# Minibinder substitutions against the chromosome partition protein Smc

A lone phenylalanine stands out among the leucines, valines and alanines of this mostly helical binding site. The target is the chromosome partition protein Smc from Planctomycetota, possibly a single domain of it, and the binder is a three-helix design of 92 residues.

Target sequence: MRTQLEETLHHLHQQLSEIDTLQPDEKARLQAAVHEIQESLDREEVSSHSLAERLSEATSQFSEAHPSLANSVGRVADMLAQMGI

Starting binder: SNVDKELEELVDRIEKAANLATSKEHRKLYLLNIALWAIQLEINMNLLTKAEKEGDKKEIAKIEKKIAESIEETTEIMEEAIAESEAAIAAQ

Folding the sequences together gives this model.
């Protein structure tokens, strides 16, 4: 799991640096999110509640155009919110 | 759709992994993989929205395939997490 996670982080860093079609504040927010995950690799604990909040925000962005996907992602968010830290 | 079915499978695998988690490090690692998937999904959904506004059917299909692939990859990671947890429990 850790090796796959590090490889995905590397790929996302490169993908975000090359994308020209995102708004600058969206790009900065996503870059900060990737950096936060990379820092979390060195922490002992990770908040499932913070992840649930991220997923809930994401579902609101696409719920009108993609309601089935938004519902399924919302189920993941709900499950994470009910988990202990 | 195919994405919906794959996402339901992912939900089931995440739930099972969470119920079996055997250590703080193991739980941290699968939670971080779900976090990465959420970021990948957010990126792909932004790109999909733009492709849909432009009516670019080829780009829409390409992005939808990337979303499906990221779901399948995350499901495989959860299955590996489940197998690792089950092996650790059996070794007790």
């Amino acid at each position: 799991m850790r090796t796959q996670l590090e490889e995905t982080l590397h790929h996302l860093h490169q993908q975000l640096s090359e994308i020209d079609t995102l708004q600058p504040d969206e790009k900065a927010r996503l870059q900060a999110a990737v950096h936060e995950i990379q820092e979390s690799l060195d922490r002992e604990e990770v908040s499932s509640h913070s992840l649930a909040e991220r997923l809930s925000e994401a579902t609101s962005q696409f719920s009108e155009a993609h309601p089935s996907l938004a519902n399924s992602v919302g189920r993941v968010a709900d499950m994470l919110a009910q988990m202990g830290i | 759709s195919n994405v919906d079915k794959e996402l339901e499978e992912l939900v089931d695998r995440i739930e099972k992994a969470a119920n079996l988690a055997t250590s703080k490090e193991h739980r941290k690692l699968y939670l971080l993989n779900i976090a990465l998937w959420a970021i990948q999904l957010e990126i792909n959904m932004n790109l999909l929205t733009k492709a849909e506004k432009e009516g670019d059917k080829k780009e829409i299909a390409k992005i939808e395939k990337k979303i499906a692939e990221s779901i399948e990859e995350t499901t495989e990671i959860m299955e590996e997490a489940i197998a690792e947890s089950e092996a650790a429990i059996a070794a007790q």

All structures and outcomes here come from computed predictions, not measurements. Each round modifies the best design so far, called the baseline, and only improvements carry forward.

## Round 1: K24E/L47V

Predicted affinity for K24E/L47V declines from the baseline. On binder helix 2, Lys24 forms a salt bridge with target Glu45, while Leu47 grazes target Thr21. The variant has no reliable pose, so repulsion between the new glutamate and Glu45 is only a possible cause.

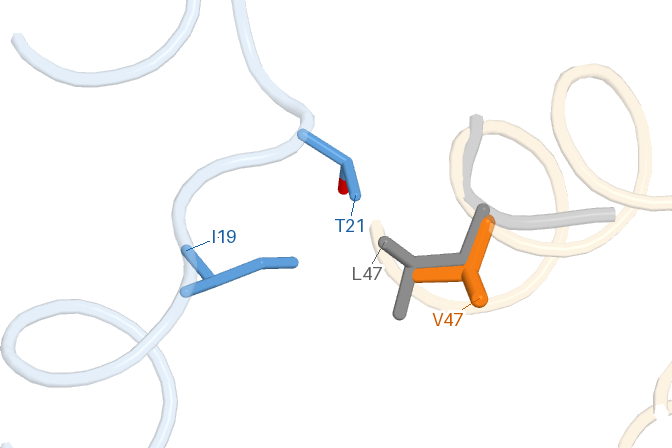
Binder L47V near target Ile19 and Thr21, with the old side chain gray, the new one orange and target residues blue. The close-ups each come from a single predicted structure, whose polar contacts are dashed; the description keeps to bonds found in a majority of the models.

## Round 2: L36N/Q40E

Against the target, the L36N/Q40E variant is predicted to perform on par with the baseline. In binder helix 2, Asn36 keeps leucine's contacts with target Leu5 and Thr8 but loses Leu9 and Ile37. Binder Glu40 rests against target Leu12, as glutamine does. A large hydrophobic side chain appears dispensable at position 36.

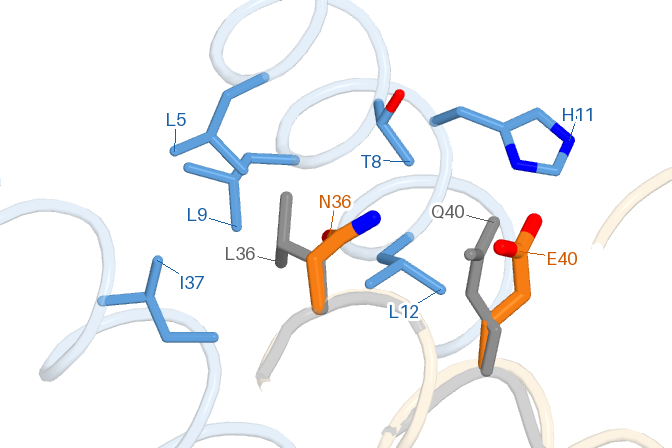
Binder L36N/Q40E with target Leu5, Thr8, Leu9, Leu12 and Ile37.

## Round 3: K28W/E42V

Computationally, the binder carrying K28W/E42V binds comparably to the baseline. Binder Trp28 removes a positive charge near target Arg2 and trades backbone hydrogen bonds for packing against target Leu41 and Glu44. Binder Val42 gives up salt bridges to target Arg29 and Arg54 but meets the lone phenylalanine, Phe62. Gains and losses may cancel.

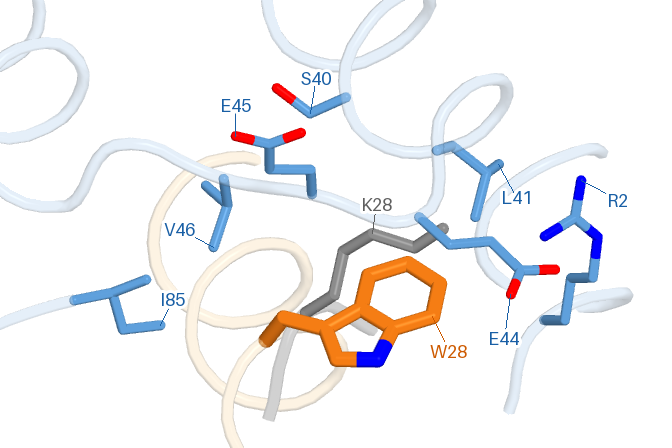
Binder K28W with target Arg2, Leu41, Glu44 and Val46.

## Round 4: N33L/I39Q

Predicted affinity for N33L/I39Q falls far below the baseline. Before substitution, binder Asn33 touches target Leu5, and binder Ile39 nestles against target Ala33, Val34 and Ile37. The variant cannot be placed confidently. Burying a polar amide in that nonpolar patch is a plausible cause, though neither substitution is tested alone.

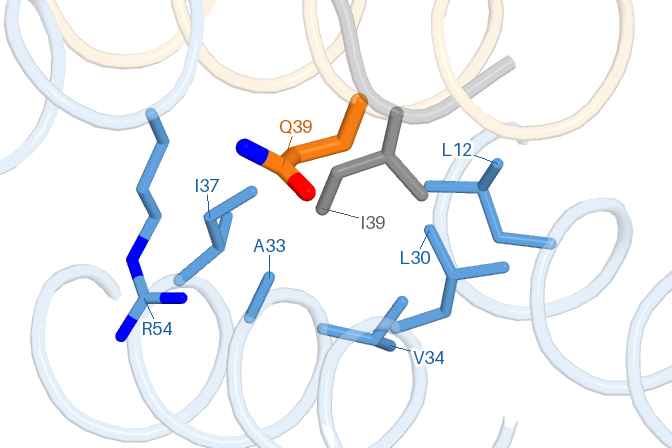
Binder I39Q with target Ala33, Val34 and Ile37.

## Round 5: W37L/E42H

The W37L/E42H variant is expected to perform about as well as the baseline. Binder Trp37 only brushes target Leu55 and Val73, and leucine makes no lasting contact. Binder His42 replaces the salt bridges with a hydrogen bond to target Glu26 and added packing against Ala58 and Gln61, again suggesting those bridges are replaceable.

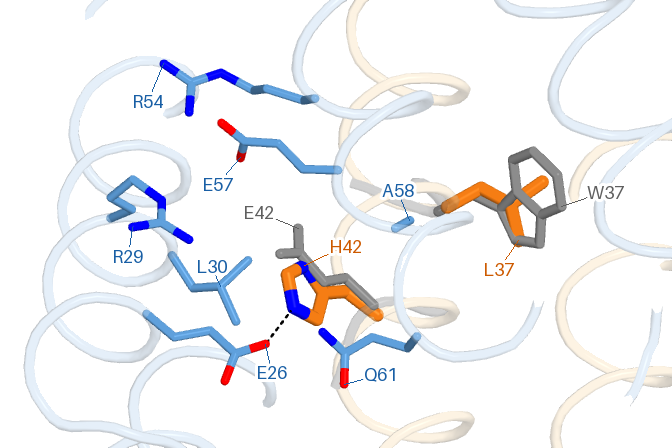
Binder W37L/E42H with target Glu26, Arg29, Arg54, Ala58 and Gln61.

## Round 6: R27K/I43E

Computationally, the binder carrying R27K/I43E binds far less favorably than the baseline. Originally, binder Arg27 lies against target Ile85, and binder Ile43 against target Leu16 and Leu30. No dependable pose emerges for the variant. A carboxylate among leucines seems costlier than exchanging two positive residues, but the effects are not separated.

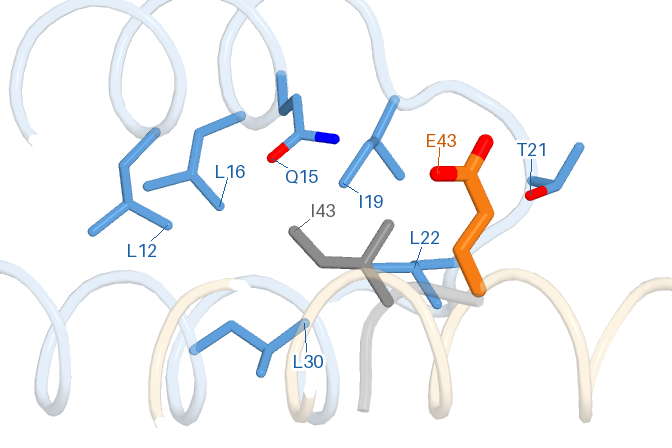
Binder I43E with target Leu16, Ile19 and Leu30.

## Round 7: K24N

Predicted affinity for K24N shows no real departure from the baseline. Binder Asn24 loses the salt bridge to target Glu45, which therefore seems to contribute little. The decline in round 1 more likely reflects the added negative charge, L47V, or both.

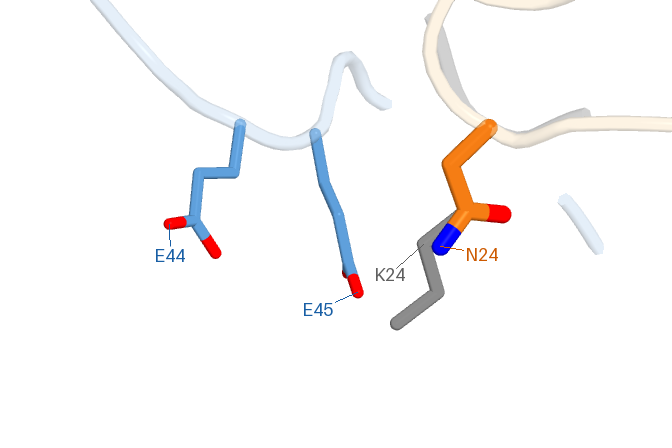
Binder K24N beside target Glu44 and Glu45.

## Round 8: L32M

Against the target, the L32M variant is predicted to match the baseline. Like leucine, binder Met32 contacts target Leu5, Ile37, Ser40, Leu41 and Val46. This pocket apparently accepts a more flexible hydrophobic side chain of similar size.

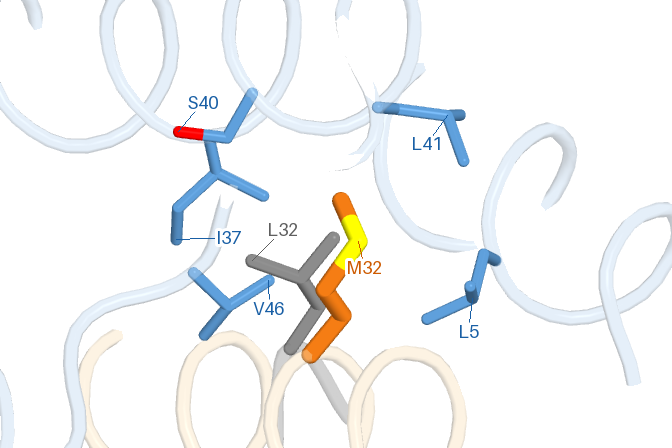
Binder L32M among target Leu5, Ile37, Ser40, Leu41 and Val46.

## Round 9: K28Q/L29W

Computationally, the binder carrying K28Q/L29W binds less favorably than the baseline. Binder Lys28 hydrogen-bonds to the target backbone at Leu41 and Arg43, and binder Leu29 sits against target Met1 and Arg2. The variant's pose is uncertain. Since lysine is replaceable in round 3, crowding by Trp29 is a reasonable but unconfirmed explanation.

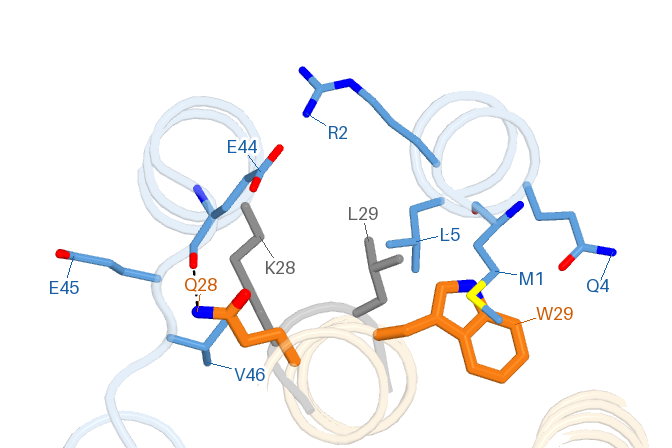
Binder K28Q/L29W with target Met1, Arg2, Glu44 and Val46.

## Round 10: N46S/I77M

Predicted affinity for N46S/I77M improves on the baseline, and both substitutions carry forward. Binder position 46 exchanges packing against target Leu22 for a serine hydrogen bond to target Glu26. On binder helix 3, position 77 shifts from target Met1 to Gln4. The compact hydroxyl may suit its partly polar surroundings, but this round cannot assign credit.

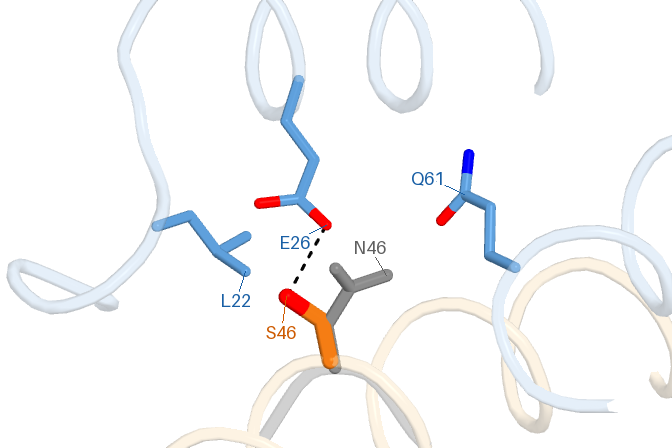
Binder N46S with target Leu22, Glu26 and Gln61.

## Round 11: I34A

The I34A variant is predicted to outperform the baseline and replaces it. Binder Ile34 contacts target Leu80, whereas alanine scarcely reaches target Val76. Meanwhile, binder helix 1 gains contacts, including a salt bridge from Asp12 to target Arg75, although some contacts elsewhere are lost. Removing bulk may let the helices settle into a better fit.

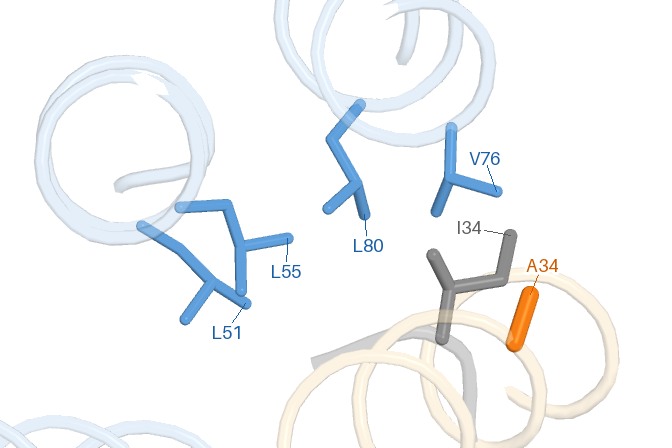
Binder I34A with target Leu51, Leu55, Val76 and Leu80.

## Round 12: L7A/E42I

Computationally, the binder carrying L7A/E42I binds far more favorably than the baseline, and both substitutions are kept. In the outgoing baseline, binder Glu42 lies against target Leu30, Ala58 and Phe62 without its earlier salt bridges. Isoleucine contacts target Leu30, Ala58, Thr59 and Val73, plausibly replacing an unpaired charge with nonpolar packing. On binder helix 1, Ala7 loosens contact with target Ser68 and Leu69, and its smaller size may also contribute.

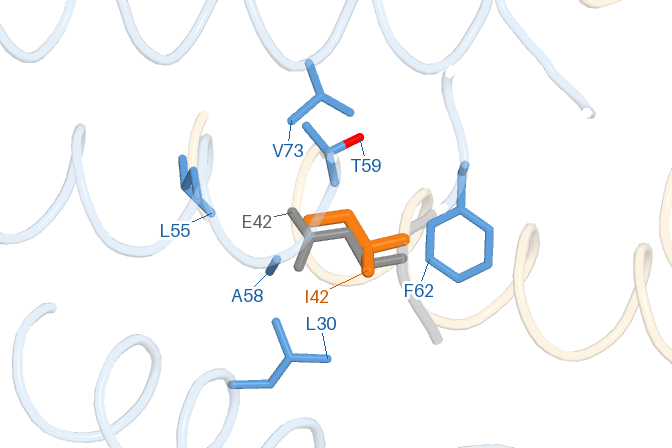
Binder E42I among target Leu30, Ala58, Thr59, Phe62 and Val73.

## Round 13: M77I

Predicted affinity for M77I is level with the baseline. Restoring the binder's isoleucine leaves only glancing contact with target Met1 and Gln4, where methionine packs against Gln4. This points to N46S as the likelier contributor in round 10, although the background has since changed.

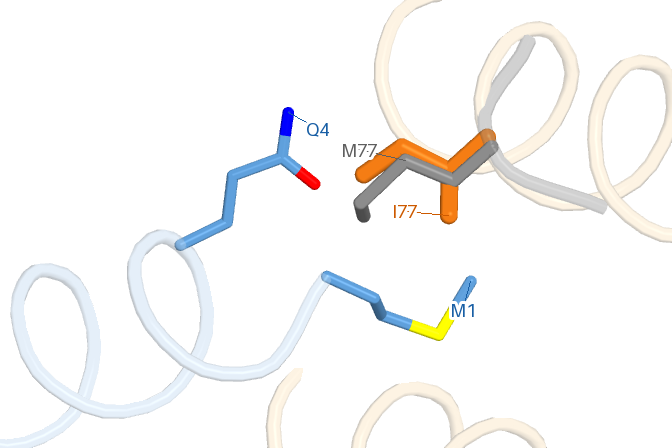
Binder M77I near target Met1 and Gln4.

## Round 14: L47N

Against the target, the L47N variant is expected to perform much like the baseline. Binder Leu47 leans on target Thr21, and asparagine hydrogen-bonds to it instead. This loop threonine, with both a methyl and a hydroxyl, seems to accommodate either partner.

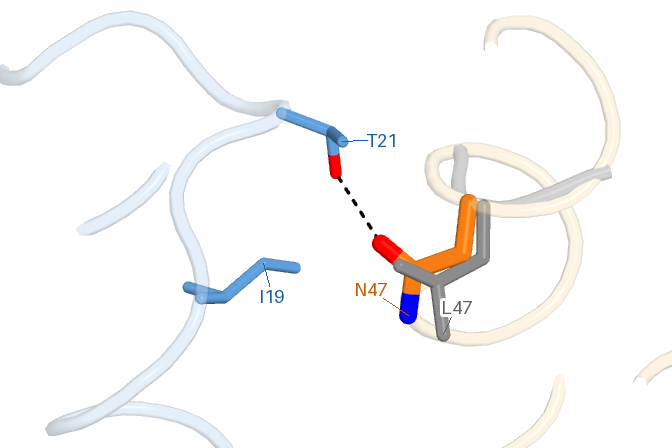
Binder L47N beside target Ile19 and Thr21.

## Round 15: L36A/L47Q

Computationally, the binder carrying L36A/L47Q binds more favorably than the baseline and takes its place. Binder Ala36 largely withdraws from target Leu5, Thr8, Leu9, Leu12 and Ile37, and binder Gln47 only skims target Thr21. These reduced contacts do not explain the gain. A new hydrogen bond from binder Gln40 to target Gln15 hints that the helix resettles.

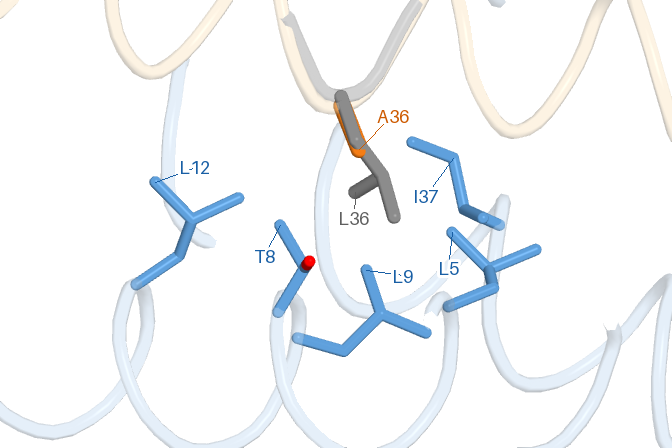
Binder L36A with target Leu5, Thr8, Leu9, Leu12 and Ile37.

## Round 16: E15D/I67F

Predicted affinity for E15D/I67F stays near the baseline. The binder's shorter Asp15 still touches target Met79 but loses the salt bridge to Arg75. On binder helix 3, Phe67 turns a marginal contact with target Leu69 into packing, perhaps offsetting that loss.

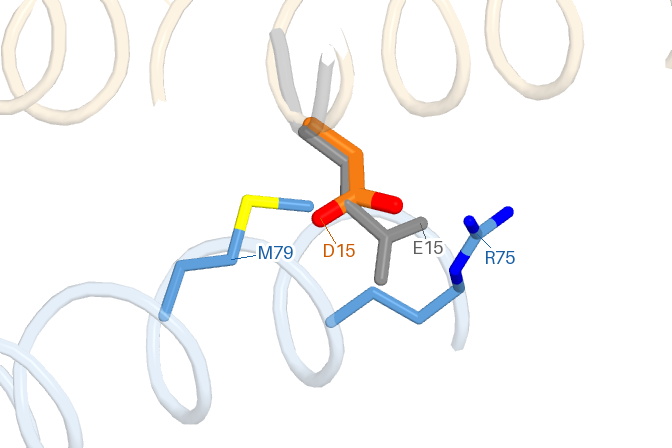
Binder E15D with target Arg75 and Met79.

## What the target wants from a binder

The best design is the round 15 variant, which carries L7A/I34A/L36A/E42I/N46S/L47Q/I77M. It ranks far above the start and has a confidently predicted interface.

Final binder: SNVDKEAEELVDRIEKAANLATSKEHRKLYLLNAAAWAIQLIINMSQLTKAEKEGDKKEIAKIEKKIAESIEETTEMMEEAIAESEAAIAAQ

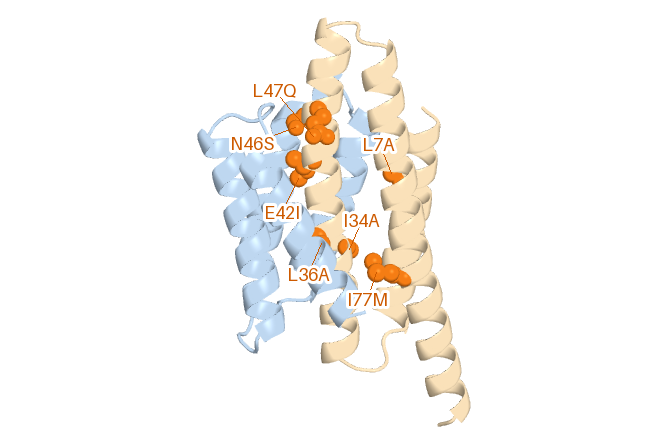
The final complex, with the target pale blue, the binder pale orange and side chains that differ from the start as orange spheres.

The predictions favor a hydrophobic face on binder helix 2. Ile39 meets target Leu12, Ala33, Val34 and Leu55, while Ile43 meets target Leu16 and Ile19. Binder Ile42 and Met45 both lie against target Phe62, and either leucine or methionine serves at binder position 32.

Around this core, smaller can be better. Alanine is favored at binder position 34 and, within paired substitutions, at 7 and 36. Polar contacts complete the modelled interface: binder Asp12 and Glu15 pair with target Arg75, binder Gln40 with target Gln15, and binder Ser46 with target Thr21. Binder positions 47 and 77 tolerate some variety.

The predictions argue most strongly against polar or charged side chains at binder positions 39 and 43, and less strongly against an acid at 24 or a bulky aromatic at 29. Each of these cautions is inferred from a paired substitution.